A phenylalanine on a strand stands out in this site on the glycine cleavage system H protein from Lachnospiraceae. Around it lie a methionine, several acidic side chains and a loop bearing lysines. All structures and binding changes here are computed, and none is confirmed by measurement.

Target sequence: MSERLYSNKHTWVLQDGDYATIGITDFLQEKLGAIMFINLPEVGEKLIVGKQFGDIESKKTVMDLEAPINGDVVEVNDELDDEPDMINEAPYDSWFIKVKIDSIPDDLLNEDEYQKKISQPWMQNH

Starting minibinder: SRFARQVEEYARLPPDELFDILDAMPDAEFGAFHEGLRRNLEDPLARDVLLVVFPVLRKRKREARR

Co-folded model of the target and the binder:
């Protein structure tokens, strides 16, 4: 059973030991529409919770990506440079970065909490 | 503005010709132009030009990786 955690900014975090992979949720990719480009950090950059680590460009908007955990970037998924629409097709398989975990904040949501959050009309606009 | 005029001129070009212009642009100039488009997404001409900018962005990122 995977134990994905979710931020209030619609990123997912999947921990495997001392490392985590990070991406965006199905809910967010649907809101963004066709993703045309993703700008990700380089290996060695540090993630600080709440700080921007990258951005996504779709045909209609640019969205900043806020770090959901603290840690150091150890790998970047460079397949997304060539095929950013994989994020629309399979958001939970389309990891962005792999991070050596420094700390995980205690306010990340589990699956049930996240599904409740995105099912509320007020929260879908925030 | 000079940016708005540039966008109008580029939007009228055939996509292949625009691609060649953007591909040949120096990195600093290309980056500034891309940022200008990102700040003007309400303009449908800027969005049209961005559709040609994105392949150039991906090409430049692939080349930087190698």
């Amino acid at each position: 059973m995977s134990e994905r955690l979710y931020s209030n900014k619609h990123t997912w975090v999947l921990q495997d030991g001392d490392y985590a992979t990070i991406g965006i949720t199905d809910f967010l990719q649907e809101k963004l529409g066709a993703i045309m480009f993703i700008n990700l950090p380089e290996v060695g950059e540090k993630l600080i919770v709440g700080k921007q680590f990258g951005d996504i460009e779709s045909k209609k908007t640019v969205m900043d990506l806020e770090a959901p955990i603290n840690g150091d970037v150890v790998e970047v998924n460079d397949e997304l440079d060539d095929e950013p629409d994989m994020i629309n097709e399979a958001p939970y398989d389309s990891w962005f970065i792999k991070v050596k975990i420094d700390s995980i904040p205690d306010d990340l949501l589990n699956e049930d909490e996240y599904q409740k959050k995105i099912s509320q009309p007020w929260m879908q606009n925030h | 503005s000079r940016f708005a005029r540039q966008v109008e001129e580029y939007a009228r070009l055939p996509p292949d010709e625009l691609f060649d212009i953007l591909d040949a642009m120096p990195d600093a100039e290309f980056g500034a132009f891309h940022e200008g488009l990102r700040r003007n997404l309400e303009d449908p001409l800027a969005r049209d030009v961005l559709l040609v900018v994105f392949p150039v962005l991906r090409k430049r990122k692939r080349e930087a990786r190698r």

The binder faces the site mainly with helices 3 and 4 and the loop between them. Each trial alters the running best, initially the starting design.

Trial 1 is L57->E, in binder helix 4. Predicted binding strength seems far lower than for the running best. The leucine rests against target F37, whereas the variant cannot be placed reliably. A carboxylate is probably a poor partner for an aromatic face with acidic surroundings. L57 stays.

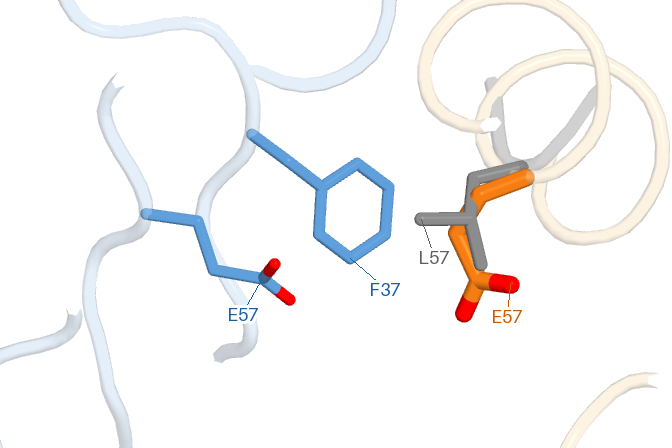
L57->E near target F37 and E57, with the old side chain gray, the new one orange and target residues blue. Each close-up shows one of several predicted models, with close polar atoms joined by dashes; the description keeps to bonds found in a majority of the models.

Trial 2 is L41->I, in the binder's loop. Predicted binding to the target is improved. Leucine meets target T61, while isoleucine also reaches target K60, and binder R47 now settles against K60 too. Branching closer to the backbone may fit this stretch of the target more snugly. The swap is carried forward.

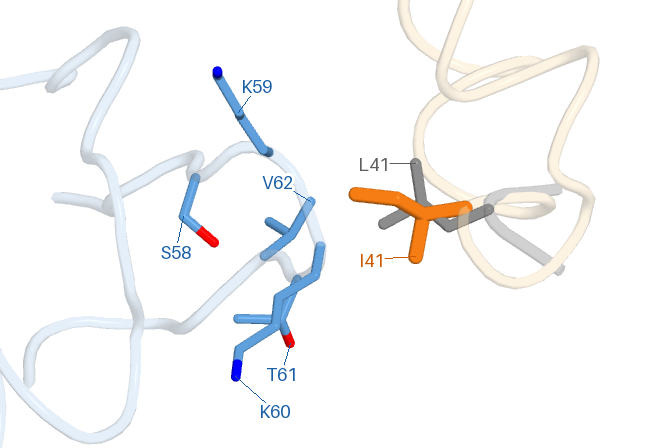
L41->I beside target K60, T61 and V62.

Trial 3 is F54->Y, in helix 4. The modeled complex suggests that it tightens binding relative to the running best. The ring keeps its contacts with target M36, F37 and E57 and gains a hydrogen bond to E57, although binder R62 no longer lies against target D82. Tyrosine seems suited to a nonpolar patch with an acid at its edge. Y54 is kept.

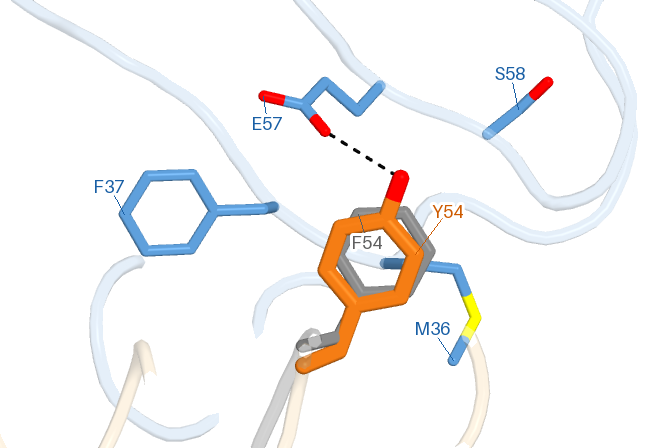
F54->Y among target M36, F37 and E57.

Trial 4 pairs R58->V with K61->L, both in helix 4. Computed binding strength falls far below that of the running best. The arginine hydrogen-bonds to the backbone of target M36 and touches F37, D81, D82 and P84, while valine reaches only D81. Leucine retains the lysine's contact with target F37 but loses its salt bridge to D81. Contacts with target K59 and K60 also disappear. Removing positive charge beside acids is a plausible cause, though the swaps cannot be judged separately. Neither is kept.

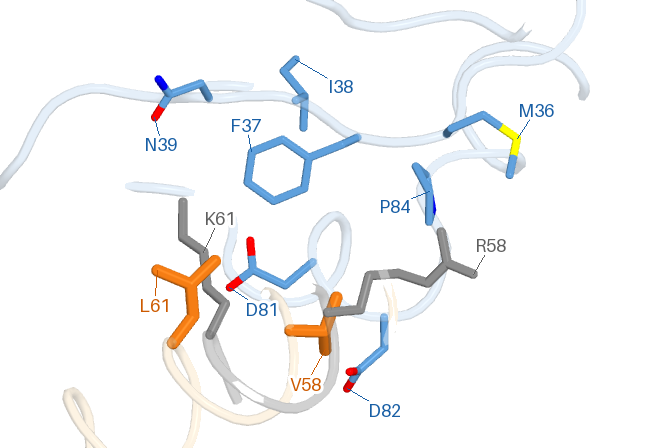
R58->V and K61->L near target M36, F37, D81 and D82.

Trial 5 combines R38->Q in helix 3 with I41->L in the loop. Predicted binding is severely impaired. Binder R38 forms salt bridges with target D55 and E57, and I41 lies against target K60 and T61, but the variant has no dependable placement. Since the starting design accommodates L41, suspicion falls on the neutral glutamine, although this trial does not isolate it. Both are dropped.

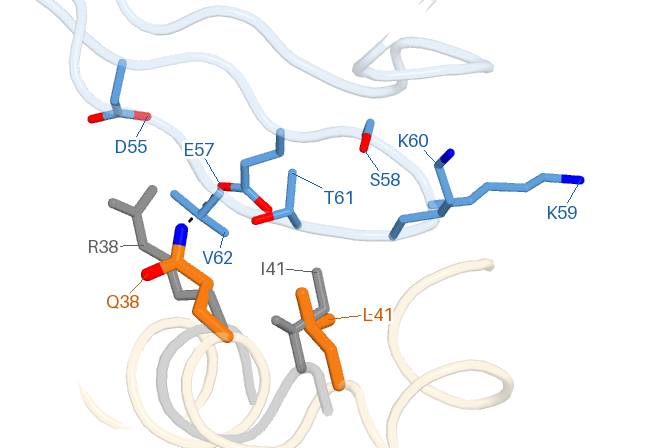
R38->Q and I41->L near target D55, E57, K60 and T61.

Trial 6 is R58->D. The model suggests much looser binding than for the running best. The arginine's backbone hydrogen bond and broad reach give way to no lasting contact. Other contacts shift: binder H34 now touches target F37, Y54 leaves it, and R47 and L51 leave the target's lysine loop. Aspartate is probably too short, and may be repelled by target D81 and D82. R58 stays.

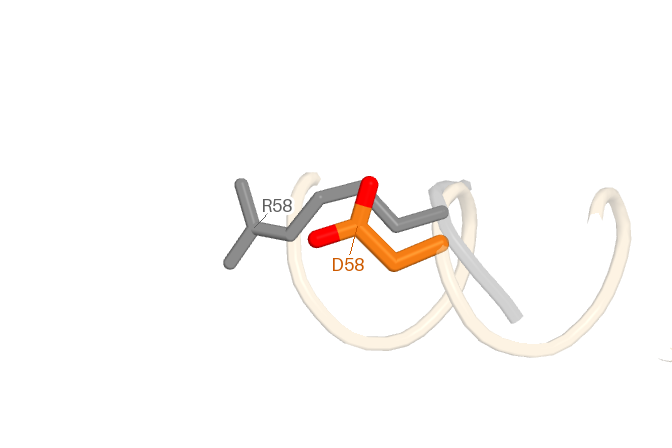
R58->D, with the old binder laid onto the new pose and no target residue close enough to draw.

Trial 7 makes F19->A in helix 2 and G36->A in helix 3. Predicted binding strength seems higher than for the running best. Neither binder position touches the target consistently, before or after, so contacts do not explain this. Alanine favors a helix more than glycine does and might steady helix 3, but neither swap is tried alone. Both are carried forward.

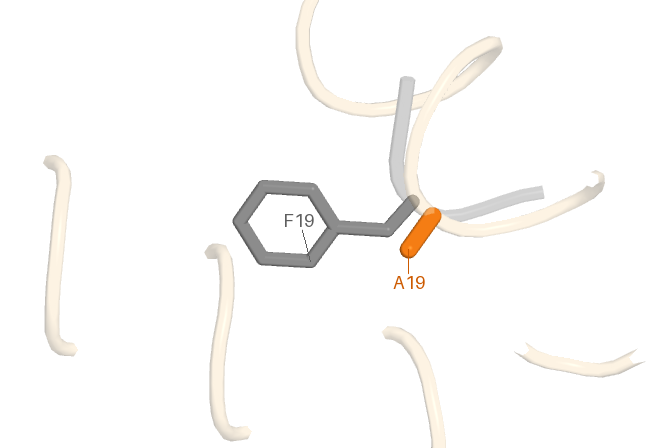
F19->A, with no target residue close enough to draw.

Trial 8 is L57->Q. Computed binding is greatly impaired. Glutamine touches target F37 just as leucine does, so the contacts alone do not account for the drop. Together with the glutamate result, it suggests that this position needs a nonpolar surface and that avoiding negative charge is not enough. L57 remains.

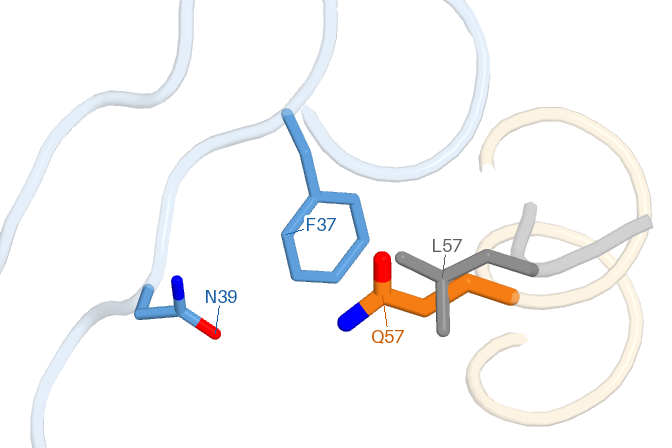
L57->Q beside target F37 and N39.

Trial 9 is H34->Q, in helix 3. The modeled complex points to far looser binding than for the running best. Both side chains hydrogen-bond to target E57, but with glutamine, binder R47 and L51 lose their hold on target K60 and K59. The more rigid histidine ring may help set the binder's angle, though the local contact gives no clear explanation. H34 stays.

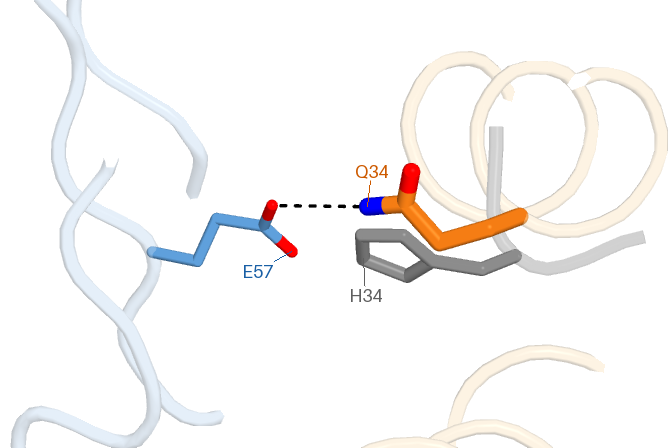
H34->Q next to target E57.

Trial 10 joins L51->F and R58->P, both in helix 4. Predicted binding strength is far lower than for the running best. Phenylalanine keeps the leucine's contact with target K59. Proline touches target F37 and D81 but lacks the arginine's hydrogen bond to the M36 backbone. Binder K61 also loses its salt bridge to D81, and R47 its packing against target K60. Proline may distort the helix, but its share of the loss is unknown. Neither swap is kept.

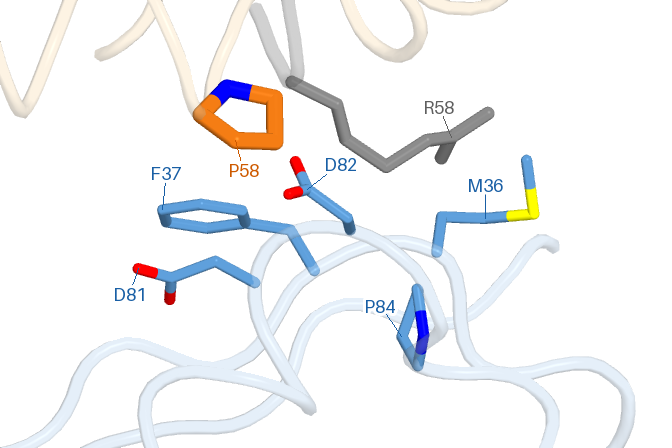
R58->P near target M36, F37, D81 and P84.

Trial 11 combines L51->K and Y54->D. Binding is predicted to be badly impaired. Binder L51 rests against target K59, and Y54 covers M36, F37 and E57, whereas the variant's position is uncertain. Each swap would bring like charges together, lysine by target K59 and aspartate by E57, and the aromatic ring is gone too. Either could be responsible, and both are discarded.

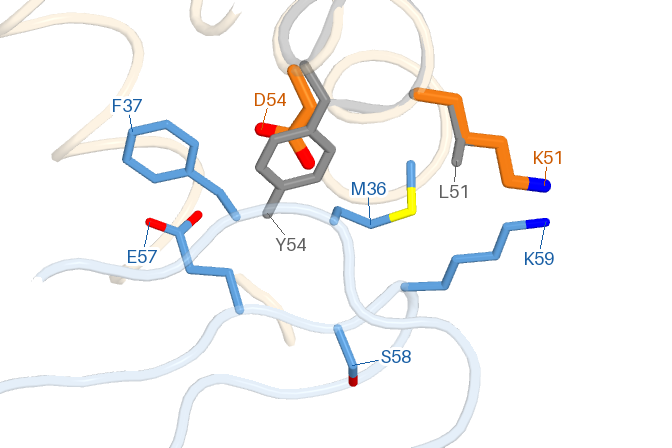
L51->K and Y54->D near target M36, F37, E57 and K59, with the variant laid onto the earlier design's pose.

Trial 12 is I41->D. The model suggests that it loosens binding sharply. In the running best, isoleucine lies across target K60, T61 and V62, while aspartate only grazes T61 and V62. Despite the lysine nearby, this spot seems to call for nonpolar bulk over negative charge. I41 stays.

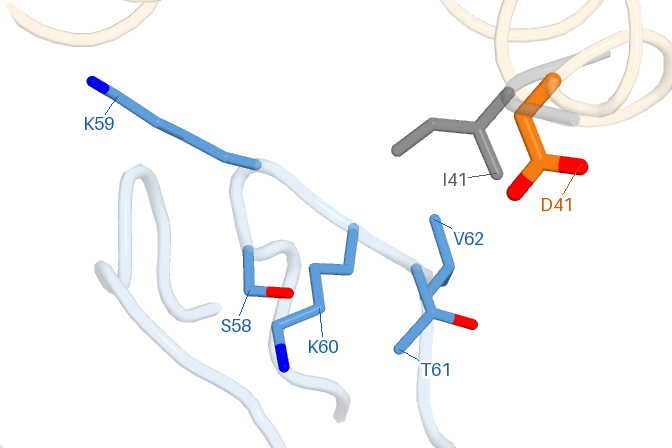
I41->D beside target K60, T61 and V62.

Trial 13 is Y54->F. Predicted binding strength seems lower than for the running best. The ring still meets target M36, F37 and E57, but the hydrogen bond to E57 is gone. This mirrors trial 3 and supports a role for the hydroxyl itself. Y54 is retained.

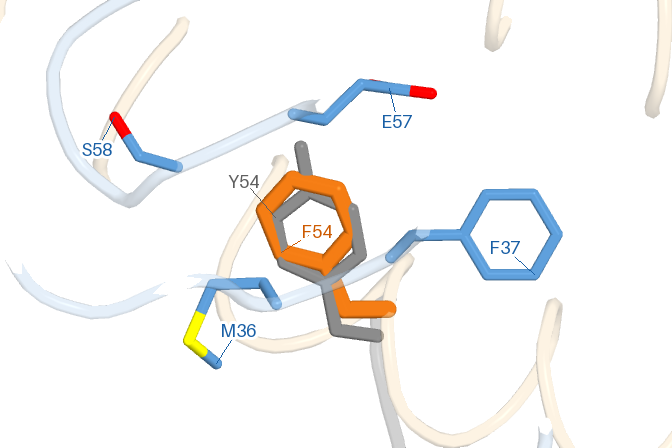
Y54->F among target M36, F37 and E57.

Trial 14 is R38->F. Modeled binding is heavily impaired. Arginine pairs with target D55 and E57 and leans on V62, while the variant finds no reliable seat. Phenylalanine, like the earlier glutamine, cannot form salt bridges, which suggests that charge matters here. R38 stays.

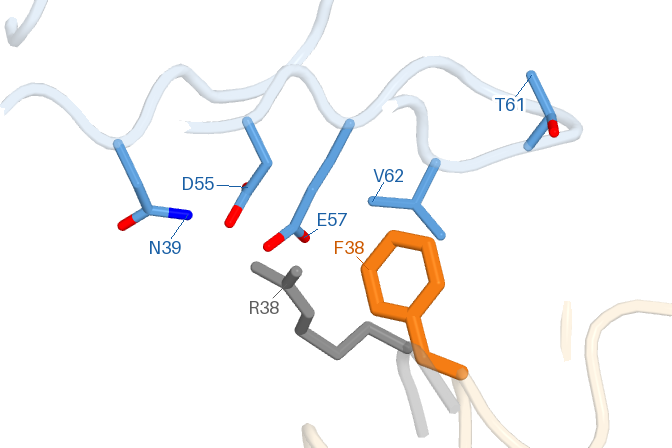
R38->F near target D55, E57 and V62.

Trial 15 pairs I41->V with R47->N, the latter in helix 4. The modeled complex suggests looser binding than for the running best. Valine only brushes target K60, T61 and V62, which isoleucine covers. Arginine lies along target K60 and hydrogen-bonds to its backbone, while asparagine bonds to the backbone of K59 instead. Both replacements are smaller, and either may reduce the fit. Neither is adopted.

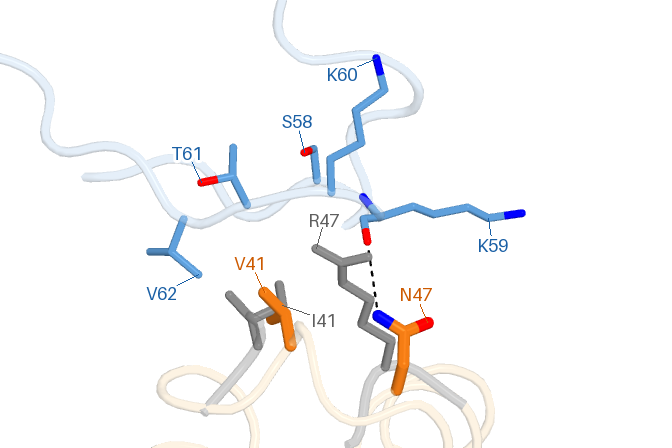
I41->V and R47->N along target K59, K60, T61 and V62.

Trial 16 is R47->M. Computed binding strength is far below that of the running best. Arginine both packs against target K60 and bonds to its backbone, whereas the variant cannot be positioned with confidence. Methionine has length but no side-chain hydrogen-bond donor, which arginine and asparagine both offer and which may be needed here. R47 stays.

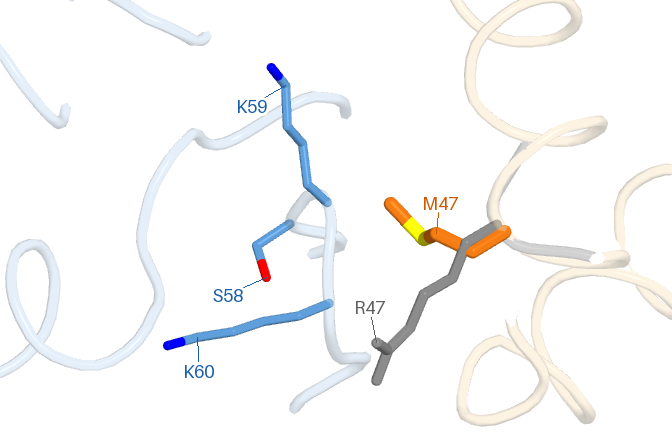
R47->M near target K59 and K60, with the variant laid onto the earlier design's pose.

The best design overall comes from trial 7 and carries F19->A, G36->A, L41->I and F54->Y. It is predicted to bind far better than the start, with a confidently modeled interface.

Final sequence: SRFARQVEEYARLPPDELADILDAMPDAEFGAFHEALRRNIEDPLARDVLLVVYPVLRKRKREARR

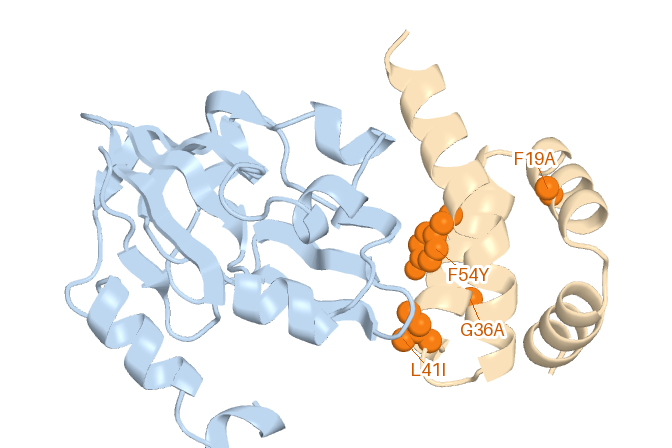
The final complex, with the target pale blue, the binder pale orange and side chains that differ from the start as orange spheres.

Against this target, the predictions favor nonpolar contact around F37, ringed by charged and hydrogen-bonding partners. On the binder, that means leucine at 57 against target F37, tyrosine at 54 with its hydroxyl toward target E57, and arginine at 58 reaching the target's M36 backbone. The target's D55 and E57 are best met by binder R38, with H34 also bonding to E57. Along the target's K59 to V62 stretch, the models favor isoleucine at binder 41 and arginine at 47. Binder L51 against target K59, and K61, R62 and R65 facing target D81 and D82, complete the interface, though none is tested alone. Away from the interface, the alanines at binder 19 and 36 are favored as a pair. The predictions argue against acids at binder 41, 57 and 58, glutamine at 34 or 57, and giving up the arginines at 38, 47 and 58.